# An antibody Fv against an acidic face of dihydrofolate reductase

A glutamate on one strand of dihydrofolate reductase marks this site, accepting hydrogen bonds from the backbone of the starting antibody's CDR-H3 loop. Around it, more acidic residues mix with exposed hydrophobic side chains. All structures and binding outcomes described here come from computation, and none has been measured.

Target: MVELVSVAAVADNGVIGDDGELPWPSIPEDKRQYRDRTADHPVILGRTTFESMLDDLPGSAQIVLSRSVDSVEVDSARVAADVDEAVAIAESLDADTAYVIGGGAIYELFQPHVDRMALSRVHGEYEGDTTYPDWDEADWELIESTEYDRFTLEEWVRVDGEDDAEDADDPDDLTGAS

Starting Fv: VH: QVQLQESGPGLVKPSETLSLTCTVSGFPVNKRNRHWVRQAPGKGLEWLGVINGYGGTHYNTPFTSRLTISVDTSKNQFSLKLSSVTAADTAVYYCARSRGGAFDHWGQGTLVTVSS VL: EIVLTQSPDFQSVTPKEKVTITCRASQSVGSRLHWYQQKPDQSPKLLIKHATTLESGIPSRFSGSGSGTDFTLTINSLEAEDAATYYCQQNRRFPFTFGQGTKLEIK

Structure prediction before any mutation:
């Protein structure tokens, strides 16, 4: 199964964008981290984001979410209509990991389905029109935290899953013999 | 029901390696973050390190050169090795599981004494 | 590293009274702060998770409050069995850290 990982830079107040651009001055260390992380993996993104990156596409393949087109004119790109189709495309590429890279609507769409988040917590609050989806930290475990001058890179893994052993906490002493 | 149980030698000589194992029952060892925490006699709790569900580790700063945490999924166990021990490493050692960063399950603890 | 400072270190307490214990973080931990009770010769026991959420099976006389850097554990109507040492713990950043502990004794 493909592991889905969101990659986003998020201000302290949750903002990720303003008028289609980042609200903060360039952060070179975050750009390098982002490009290195995605370089050999498929990325999942919205059509608007895809079109903004045509001169320098991230990832080994691009899985473009769109309900309005069936294909795009880029050999490395594939179109998916929804989450299930995006995952199926990533599986057909034999990927172990696919990175969800936005924009805001795509982060929102994939949030219930991602297994991990790599969040660059950009220091400070910024005005903007787009925010990262809300998430409950109780459902996640921090597995990595790296400090940089302008951001903290956090890696989180989802812990609220169907394979929890919570049913094994039953203190009932009723016999299992039937 | 999730249970954790520490095992290993209660006495270790100075300069040697302290080695402990935590046996996990009721839940797969590799499905949650697994931690080691210690408490020197009469002192507070000290976090030592963690191993996550895919083998990544983090160690508390004083221990980065001496501590190894590992997992054996076939035995549903995880382990601590602390090298070059001194009397300052005498403590009760606990294994624990976290959920959402809170330690919701703890072993009973095992006292390890470092003495000649 | 995030340092957690508890107050007080020790307190003699009277049954049925309200007790408050504070934990101050050296930098914001958001709601990533948890409280434990440890009785003599026992393992720590999770009381409160994520600053305010009571762990299942913990009596309702325990409550937690705060966010960011300032947190409080409250015991309403203290019982004799509440004599223990109490710790806060953060998971905002590695390394995870504990407060130094607050020991409650019954007077």
């Amino acid at each position: 199964m493909v592991e889905l990982v969101s990659v986003a830079a998020v201000a302290d107040n949750g903002v990720i964008g303003d008028d289609g651009e980042l609200p903060w001055p360039s952060i070179p260390e975050d750009k390098r981290q982002y490009r290195d992380r995605t370089a050999d993996h498929p990325v999942i993104l919205g059509r608007t984001t895809f079109e903004s990156m045509l001169d320098d596409l991230p990832g080994s393949a691009q899985i473009v979410l769109s309900r309005s087109v069936d294909s795009v004119e880029v050999d490395s790109a594939r179109v998916a209509a929804d989450v299930d189709e995006a995952v199926a495309i990533a599986e057909s590429l034999d990927a172990d990991t696919a990175y969800v890279i936005g924009g805001g609507a795509i982060y929102e769409l994939f949030q219930p389905h991602v297994d991990r988040m790599a969040l660059s917590r950009v220091h400070g609050e910024y005005e903007g029109d787009t925010t990262y989806p809300d998430w409950d930290e109780a459902d996640w475990e921090l597995i990595e935290s790296t400090e940089y001058d302008r951001f903290t890179l956090e890696e989180w893994v989802r812990v609220d899953g169907e394979d929890d052993a919570e049913d094994a906490d039953d203190p009932d002493d009723l016999t299992g013999a039937s | 029901q999730v249970q954790l149980q520490e095992s290993g030698p209660g006495l270790v000589k100075p300069s040697e390696t302290l080695s402990l194992t935590c046996t996990v029952s009721g839940f797969p060892v590799n499905k949650r973050n697994r931690h080691w925490v210690r408490q020197a006699p009469g002192k507070g709790l000290e976090w030592l390190g963690v191993i996550n569900g895919y083998g990544g580790t983090h160690y508390n700063t004083p221990f980065t050169s001496r501590l190894t945490i590992s997992v054996d999924t076939s035995k549903n166990q995880f382990s601590l090795k602390l090298s070059s021990v001194t009397a300052a490493d005498t403590a009760v050692y606990y294994c624990a599981r976290s959920r959402g960063g809170a330690f919701d399950h703890w072993g009973q603890g095992t006292l390890v004494t470092v003495s000649s | 590293e995030i340092v957690l400072t508890q107050s007080p270190d020790f307190q003699s307490v009277t049954p049925k009274e309200k007790v408050t214990i504070t934990c101050r973080a050296s930098q914001s931990v958001g709601s990533r702060l948890h409280w434990y009770q440890q009785k003599p010769d026992q393992s720590p026991k999770l009381l409160i998770k994520h600053a305010t959420t009571l762990e299942s099976g913990i009596p309702s006389r325990f409550s937690g409050s705060g966010s960011g850097t300032d947190f409080t554990l409250t015991i309403n109507s203290l019982e004799a069995e509440d004599a223990a040492t109490y710790y806060c713990q953060q998971n905002r950043r590695f390394p995870f850290t504990f407060g130094q502990g607050t020991k409650l004794e019954i007077k």

Binder residues carry HC or LC for the heavy or light chain, and residues without a prefix belong to the target. Numbering is sequential along each chain and follows no antibody scheme. Each mutant is built on and compared with the current lead, initially the starting Fv.

## CDR-L1 and the target's tryptophans

LC Arg32Phe is predicted to improve binding greatly. The arginine forms salt bridges with Glu137 and Glu154 and rests against Glu137 and Trp156, but lies near the positive Arg121. Phenylalanine gives up the salt bridges, keeps the packing and also reaches Trp135. Aromatic contact and relief of charge repulsion probably outweigh the lost ion pairs, though heavy-chain contacts shift too. This mutant becomes the current lead.

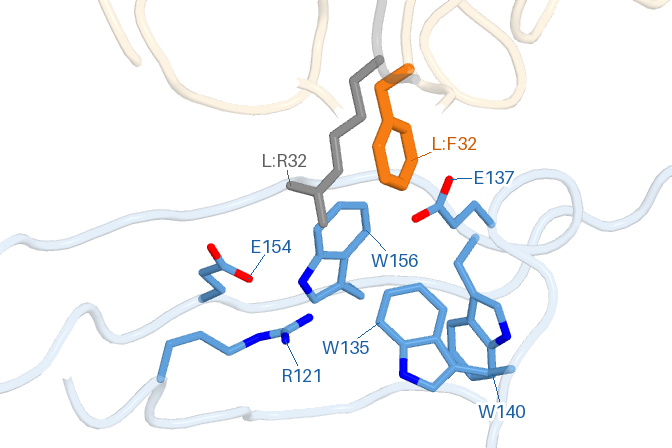
LC Arg32Phe, with the old side chain in gray, the new one in orange, and target residues including Arg121, Trp135, Glu137 and Trp156 in blue. Throughout, dashed lines are the polar contacts of just the one model drawn; some don't hold up in repeat predictions, and the text doesn't count them.

## CDR-H2 beside Ile143 and Val157

With HC Gly53Ile, predicted affinity is essentially unchanged. Glycine has no lasting contact with the target, whereas isoleucine lies against Val157. Salt bridges to the target's acidic loop also rearrange, and the added packing brings no clear net gain. The current lead stays.

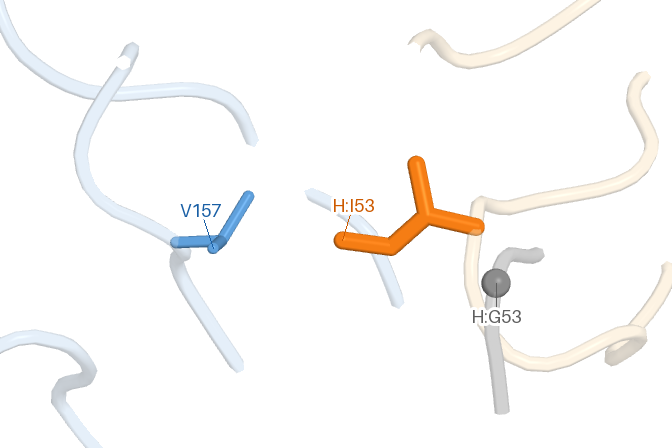
HC Gly53Ile with target Val157.

HC Tyr54Asn ranks far worse and is set aside. The tyrosine ring covers Ile143, while the shorter, polar asparagine finds no stable partner. Hydrogen bonds from HC Asn33 to the Leu142 backbone and from HC His58 to Glu144 also disappear, suggesting that the ring helps seat the heavy chain along this strand.

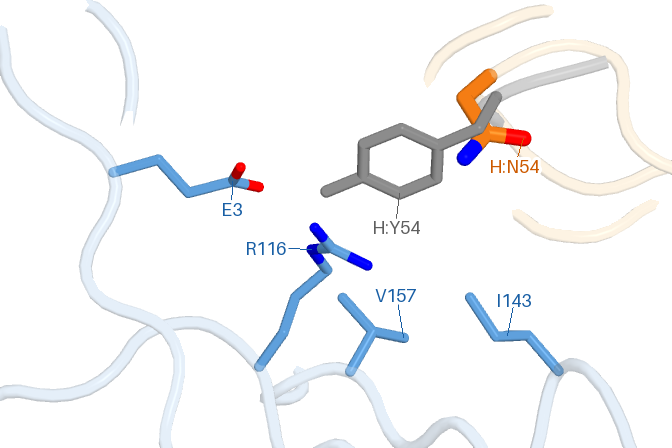
HC Tyr54Asn with target Glu3, Arg116, Ile143 and Val157.

## Around Glu137 and Ala138

HC Gly100Ala, in CDR-H3, increases predicted affinity. The backbone hydrogen bond to Glu141, the glutamate that marks the site, survives, and the new methyl group meets Ala138 on a target helix. Alanine seems small enough to add packing without disturbing the loop's hold. HC Arg32 and HC Arg97 also gain salt bridges to Asp163. The substitution is carried forward.

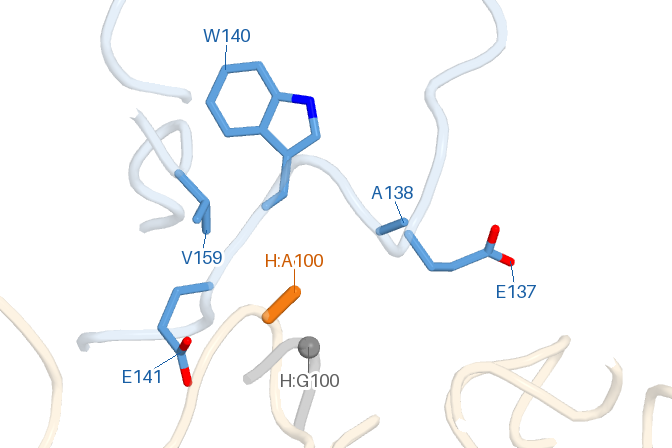
HC Gly100Ala with target Glu137, Ala138, Trp140, Glu141 and Val159.

LC Ser31Arg, in CDR-L1, ranks about level with the current lead and is not kept. Serine only grazes Glu137. Arginine makes fuller contact but forms no salt bridge despite the opposite charge, which may be why little changes.

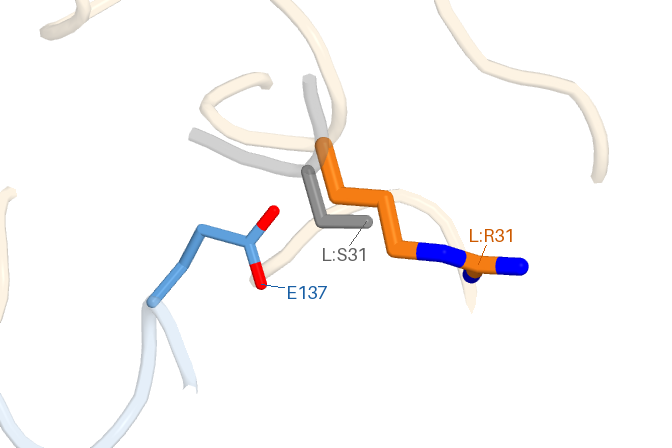
LC Ser31Arg with target Glu137.

## CDR-H3 at Glu141 and Asp163

The HC Gly101Lys mutant is much less likely to bind, by the model. Glycine donates a backbone hydrogen bond to Glu141, and with lysine the Fv cannot be placed reliably on the target. A positive charge might seem to suit a glutamate, but the loop probably needs glycine's small size or backbone freedom here. Glycine stays.

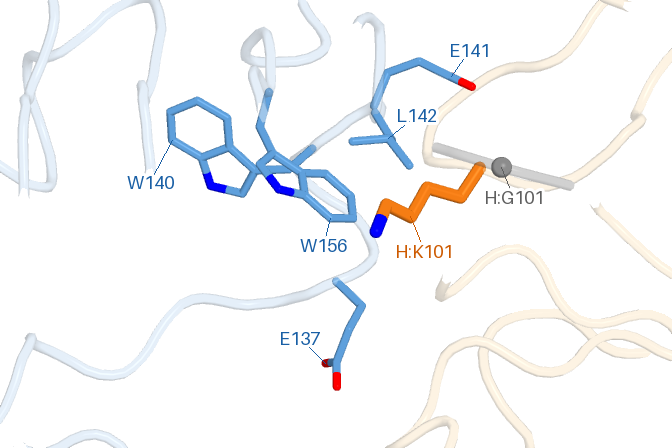
HC Gly101Lys laid onto the current lead's pose, with target Glu137, Trp140, Glu141, Leu142 and Trp156.

HC Arg97Trp is predicted to impair binding and is dropped. Arginine pairs with Asp163, whereas tryptophan makes no persistent target contact. Several CDR-H1 contacts go as well, including that of HC Phe27 with Asp163. A neutral ring appears to be a poor replacement for a cation beside this acidic loop, even with some new packing elsewhere.

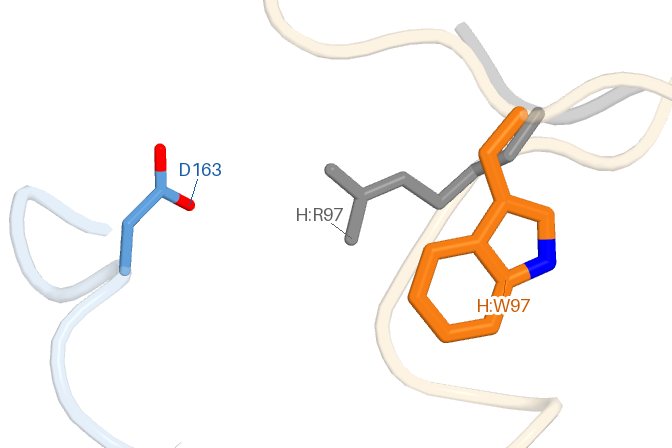
HC Arg97Trp with target Asp163.

For HC Gly101Arg, predicted affinity decreases sharply. The glycine's hydrogen bond to Glu141 is again at stake, and the mutant has no dependable bound arrangement. Taken with lysine, this suggests that long, positive side chains do not fit here, although size and charge cannot be separated. The current lead is unchanged.

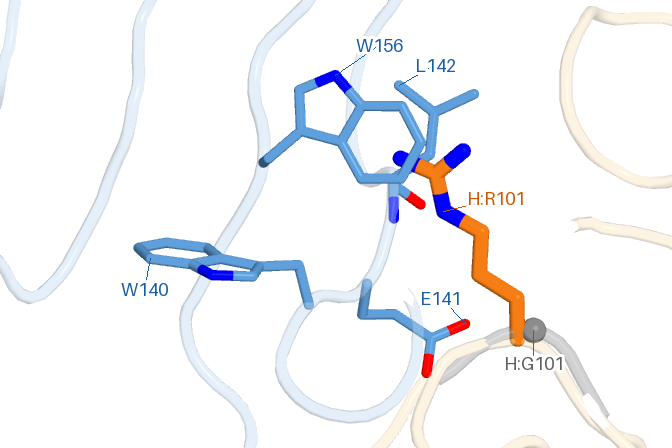
HC Gly101Arg laid onto the current lead's pose, with target Trp140, Glu141, Leu142 and Trp156.

## Both chains along the Glu141 strand

Combining HC Asn33Ser, HC Tyr54Asn and LC Phe32Leu gives a mutant that ranks worse. In CDR-H1, serine keeps asparagine's hydrogen bond to Glu141 but loses its packing there and its bond to the Leu142 backbone. HC Asn54 only brushes Ile143, and LC Leu32 retains Glu137 and Trp156 but misses Trp135. CDR-H3 also loses its Ala138 contact and the bond from HC Gly101 to Glu141. HC Tyr54Asn is already unfavorable alone, so the effects of the other substitutions remain uncertain. None is kept.

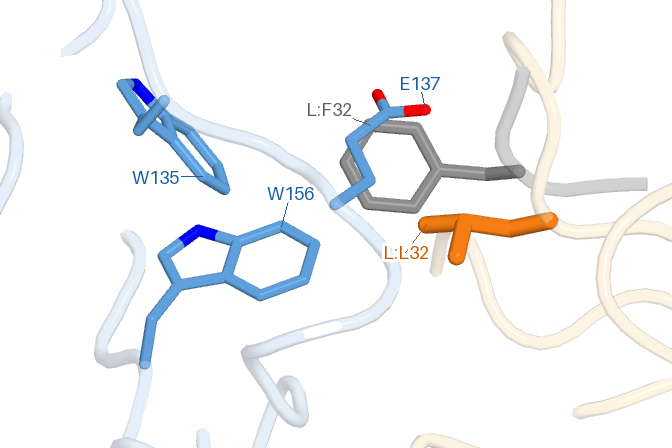
LC Phe32Leu with target Trp135, Glu137 and Trp156.

Together, HC Asn33Asp, LC Gly30Val and LC Phe94Met are predicted to impair binding severely, and all are discarded. No trustworthy complex emerges, so any explanation rests on the old contacts. Aspartate would put a negative charge beside Glu141, and methionine would replace a CDR-L3 ring that lies across Leu142, Ile143 and Glu144. LC Gly30 has no regular target contact, though valine could strain its loop. Any of these could contribute.

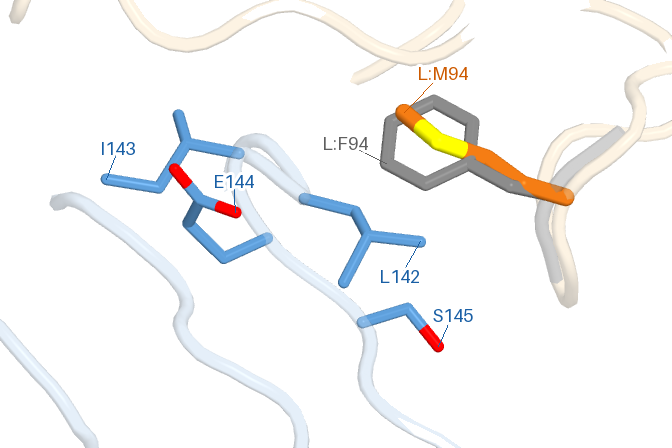
LC Phe94Met laid onto the current lead's pose, with target Leu142, Ile143, Glu144 and Ser145.

## CDR-L3 and the heavy-chain rim

LC Arg92Asn makes binding far less likely, by the model. Arginine forms a salt bridge with Glu154 despite the nearby Arg121, and the asparagine mutant has no well-defined placement. The ion pair probably matters more than the repulsion, especially now that LC Phe32 offers Glu154 no charge. Arginine is retained.

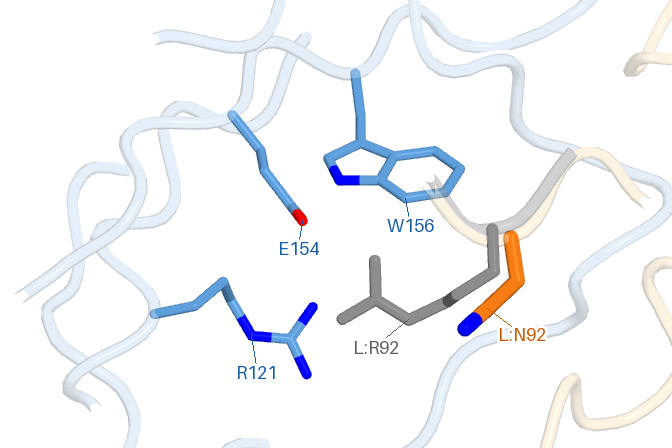
LC Arg92Asn with target Arg121, Glu154 and Trp156.

Predicted affinity also decreases steeply with LC Phe94Val, which is not adopted. Phenylalanine spans Leu142, Ile143 and Glu144, while valine leaves the modelled complex too uncertain to assign contacts. A broad, flat ring plausibly covers this strand as a small branched side chain cannot. The methionine-containing mutant fits that reading without proving it.

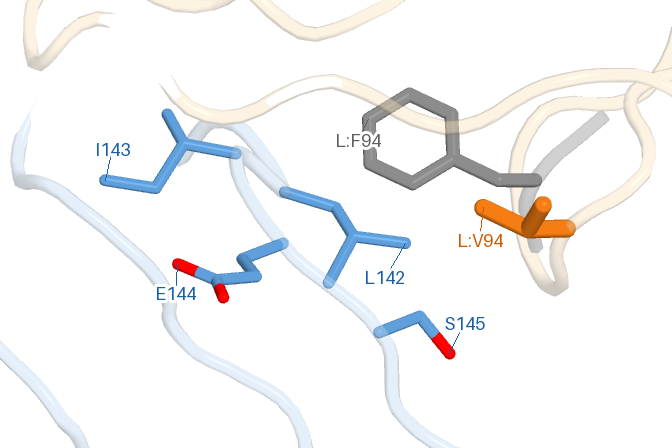
LC Phe94Val with target Leu142, Ile143, Glu144 and Ser145.

The mutant carrying HC Pro28Ser, HC Gly53Ile and LC Asn91Ser ranks better and becomes the current lead. HC Ile53 adds packing against Val157. HC Ser28, like the proline, has no sustained target contact, and LC Ser91, like the asparagine, only skims Leu142 and Trp156. Elsewhere, LC Arg93 gains a hydrogen bond to Thr152, while some CDR-H1 contacts vanish. The contacts do not clearly explain the gain, and no single substitution can be credited, particularly as HC Gly53Ile alone is neutral on an earlier lead.

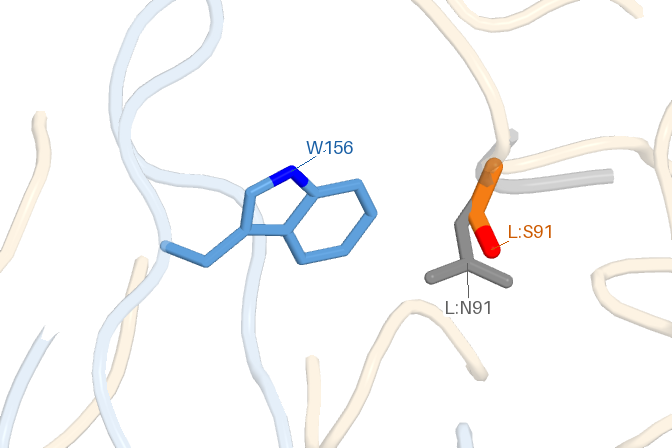
LC Asn91Ser with target Trp156.

LC Arg92Lys leaves predicted binding about the same. Lysine reproduces both the salt bridge to Glu154 and the proximity to Arg121. Set beside the asparagine result, this suggests that the position needs a long, positive side chain more than arginine in particular. The current lead keeps its arginine.

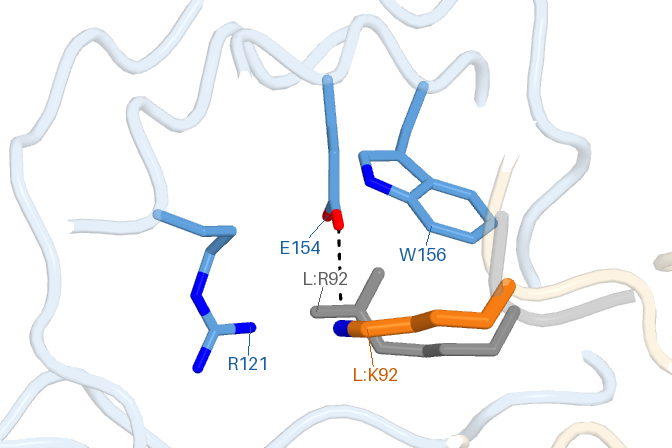
LC Arg92Lys with target Arg121, Glu154 and Trp156.

## The whole interface

The best design carries HC Pro28Ser, HC Gly53Ile, HC Gly100Ala, LC Arg32Phe and LC Asn91Ser. It ranks far better than the starting Fv, and its interface is predicted with confidence.

Final Fv: VH: QVQLQESGPGLVKPSETLSLTCTVSGFSVNKRNRHWVRQAPGKGLEWLGVINIYGGTHYNTPFTSRLTISVDTSKNQFSLKLSSVTAADTAVYYCARSRAGAFDHWGQGTLVTVSS VL: EIVLTQSPDFQSVTPKEKVTITCRASQSVGSFLHWYQQKPDQSPKLLIKHATTLESGIPSRFSGSGSGTDFTLTINSLEAEDAATYYCQQSRRFPFTFGQGTKLEIK

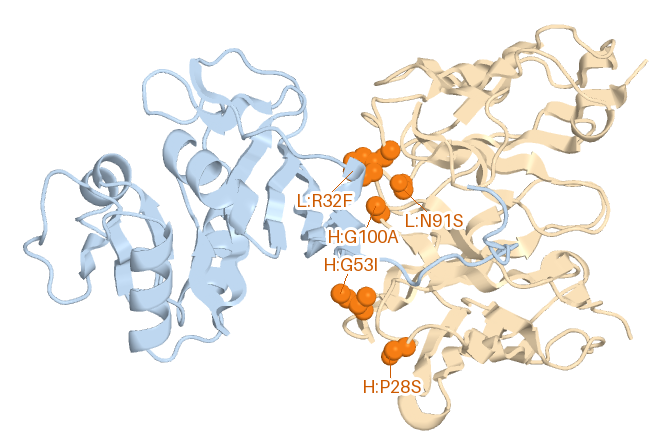
The final complex, with the target in pale blue, the binder in pale orange and the side chains that differ from the start as orange spheres.

The predictions favor a compact CDR-H3 around Glu141, with hydrogen bonds from HC Ser98 and the backbones of HC Ala100 and HC Gly101. Alanine is preferred to glycine at HC 100, where it reaches Ala138, while lysine and arginine are best avoided at HC 101.

They also favor aromatic rings over the exposed hydrophobic patches: LC Phe32 against Trp135 and Trp156, HC Tyr54 on Ile143, and LC Phe94 along Leu142 to Ser145. Every mutant that replaces one of these rings ranks worse, although leucine and methionine appear only in combinations.

Positive charge is favored where it has a definite acidic partner, as with arginine or lysine at LC 92 facing Glu154. Arginine is likewise preferred to tryptophan at HC 97 near the acidic loop, though in the final model Asp163 pairs with HC Arg32 and HC Arg99. The target's acidity alone is a poor reason to add a cation: arginine brings no predicted benefit at LC 31, and at LC 32, beside Arg121 and the tryptophans, phenylalanine ranks far above it.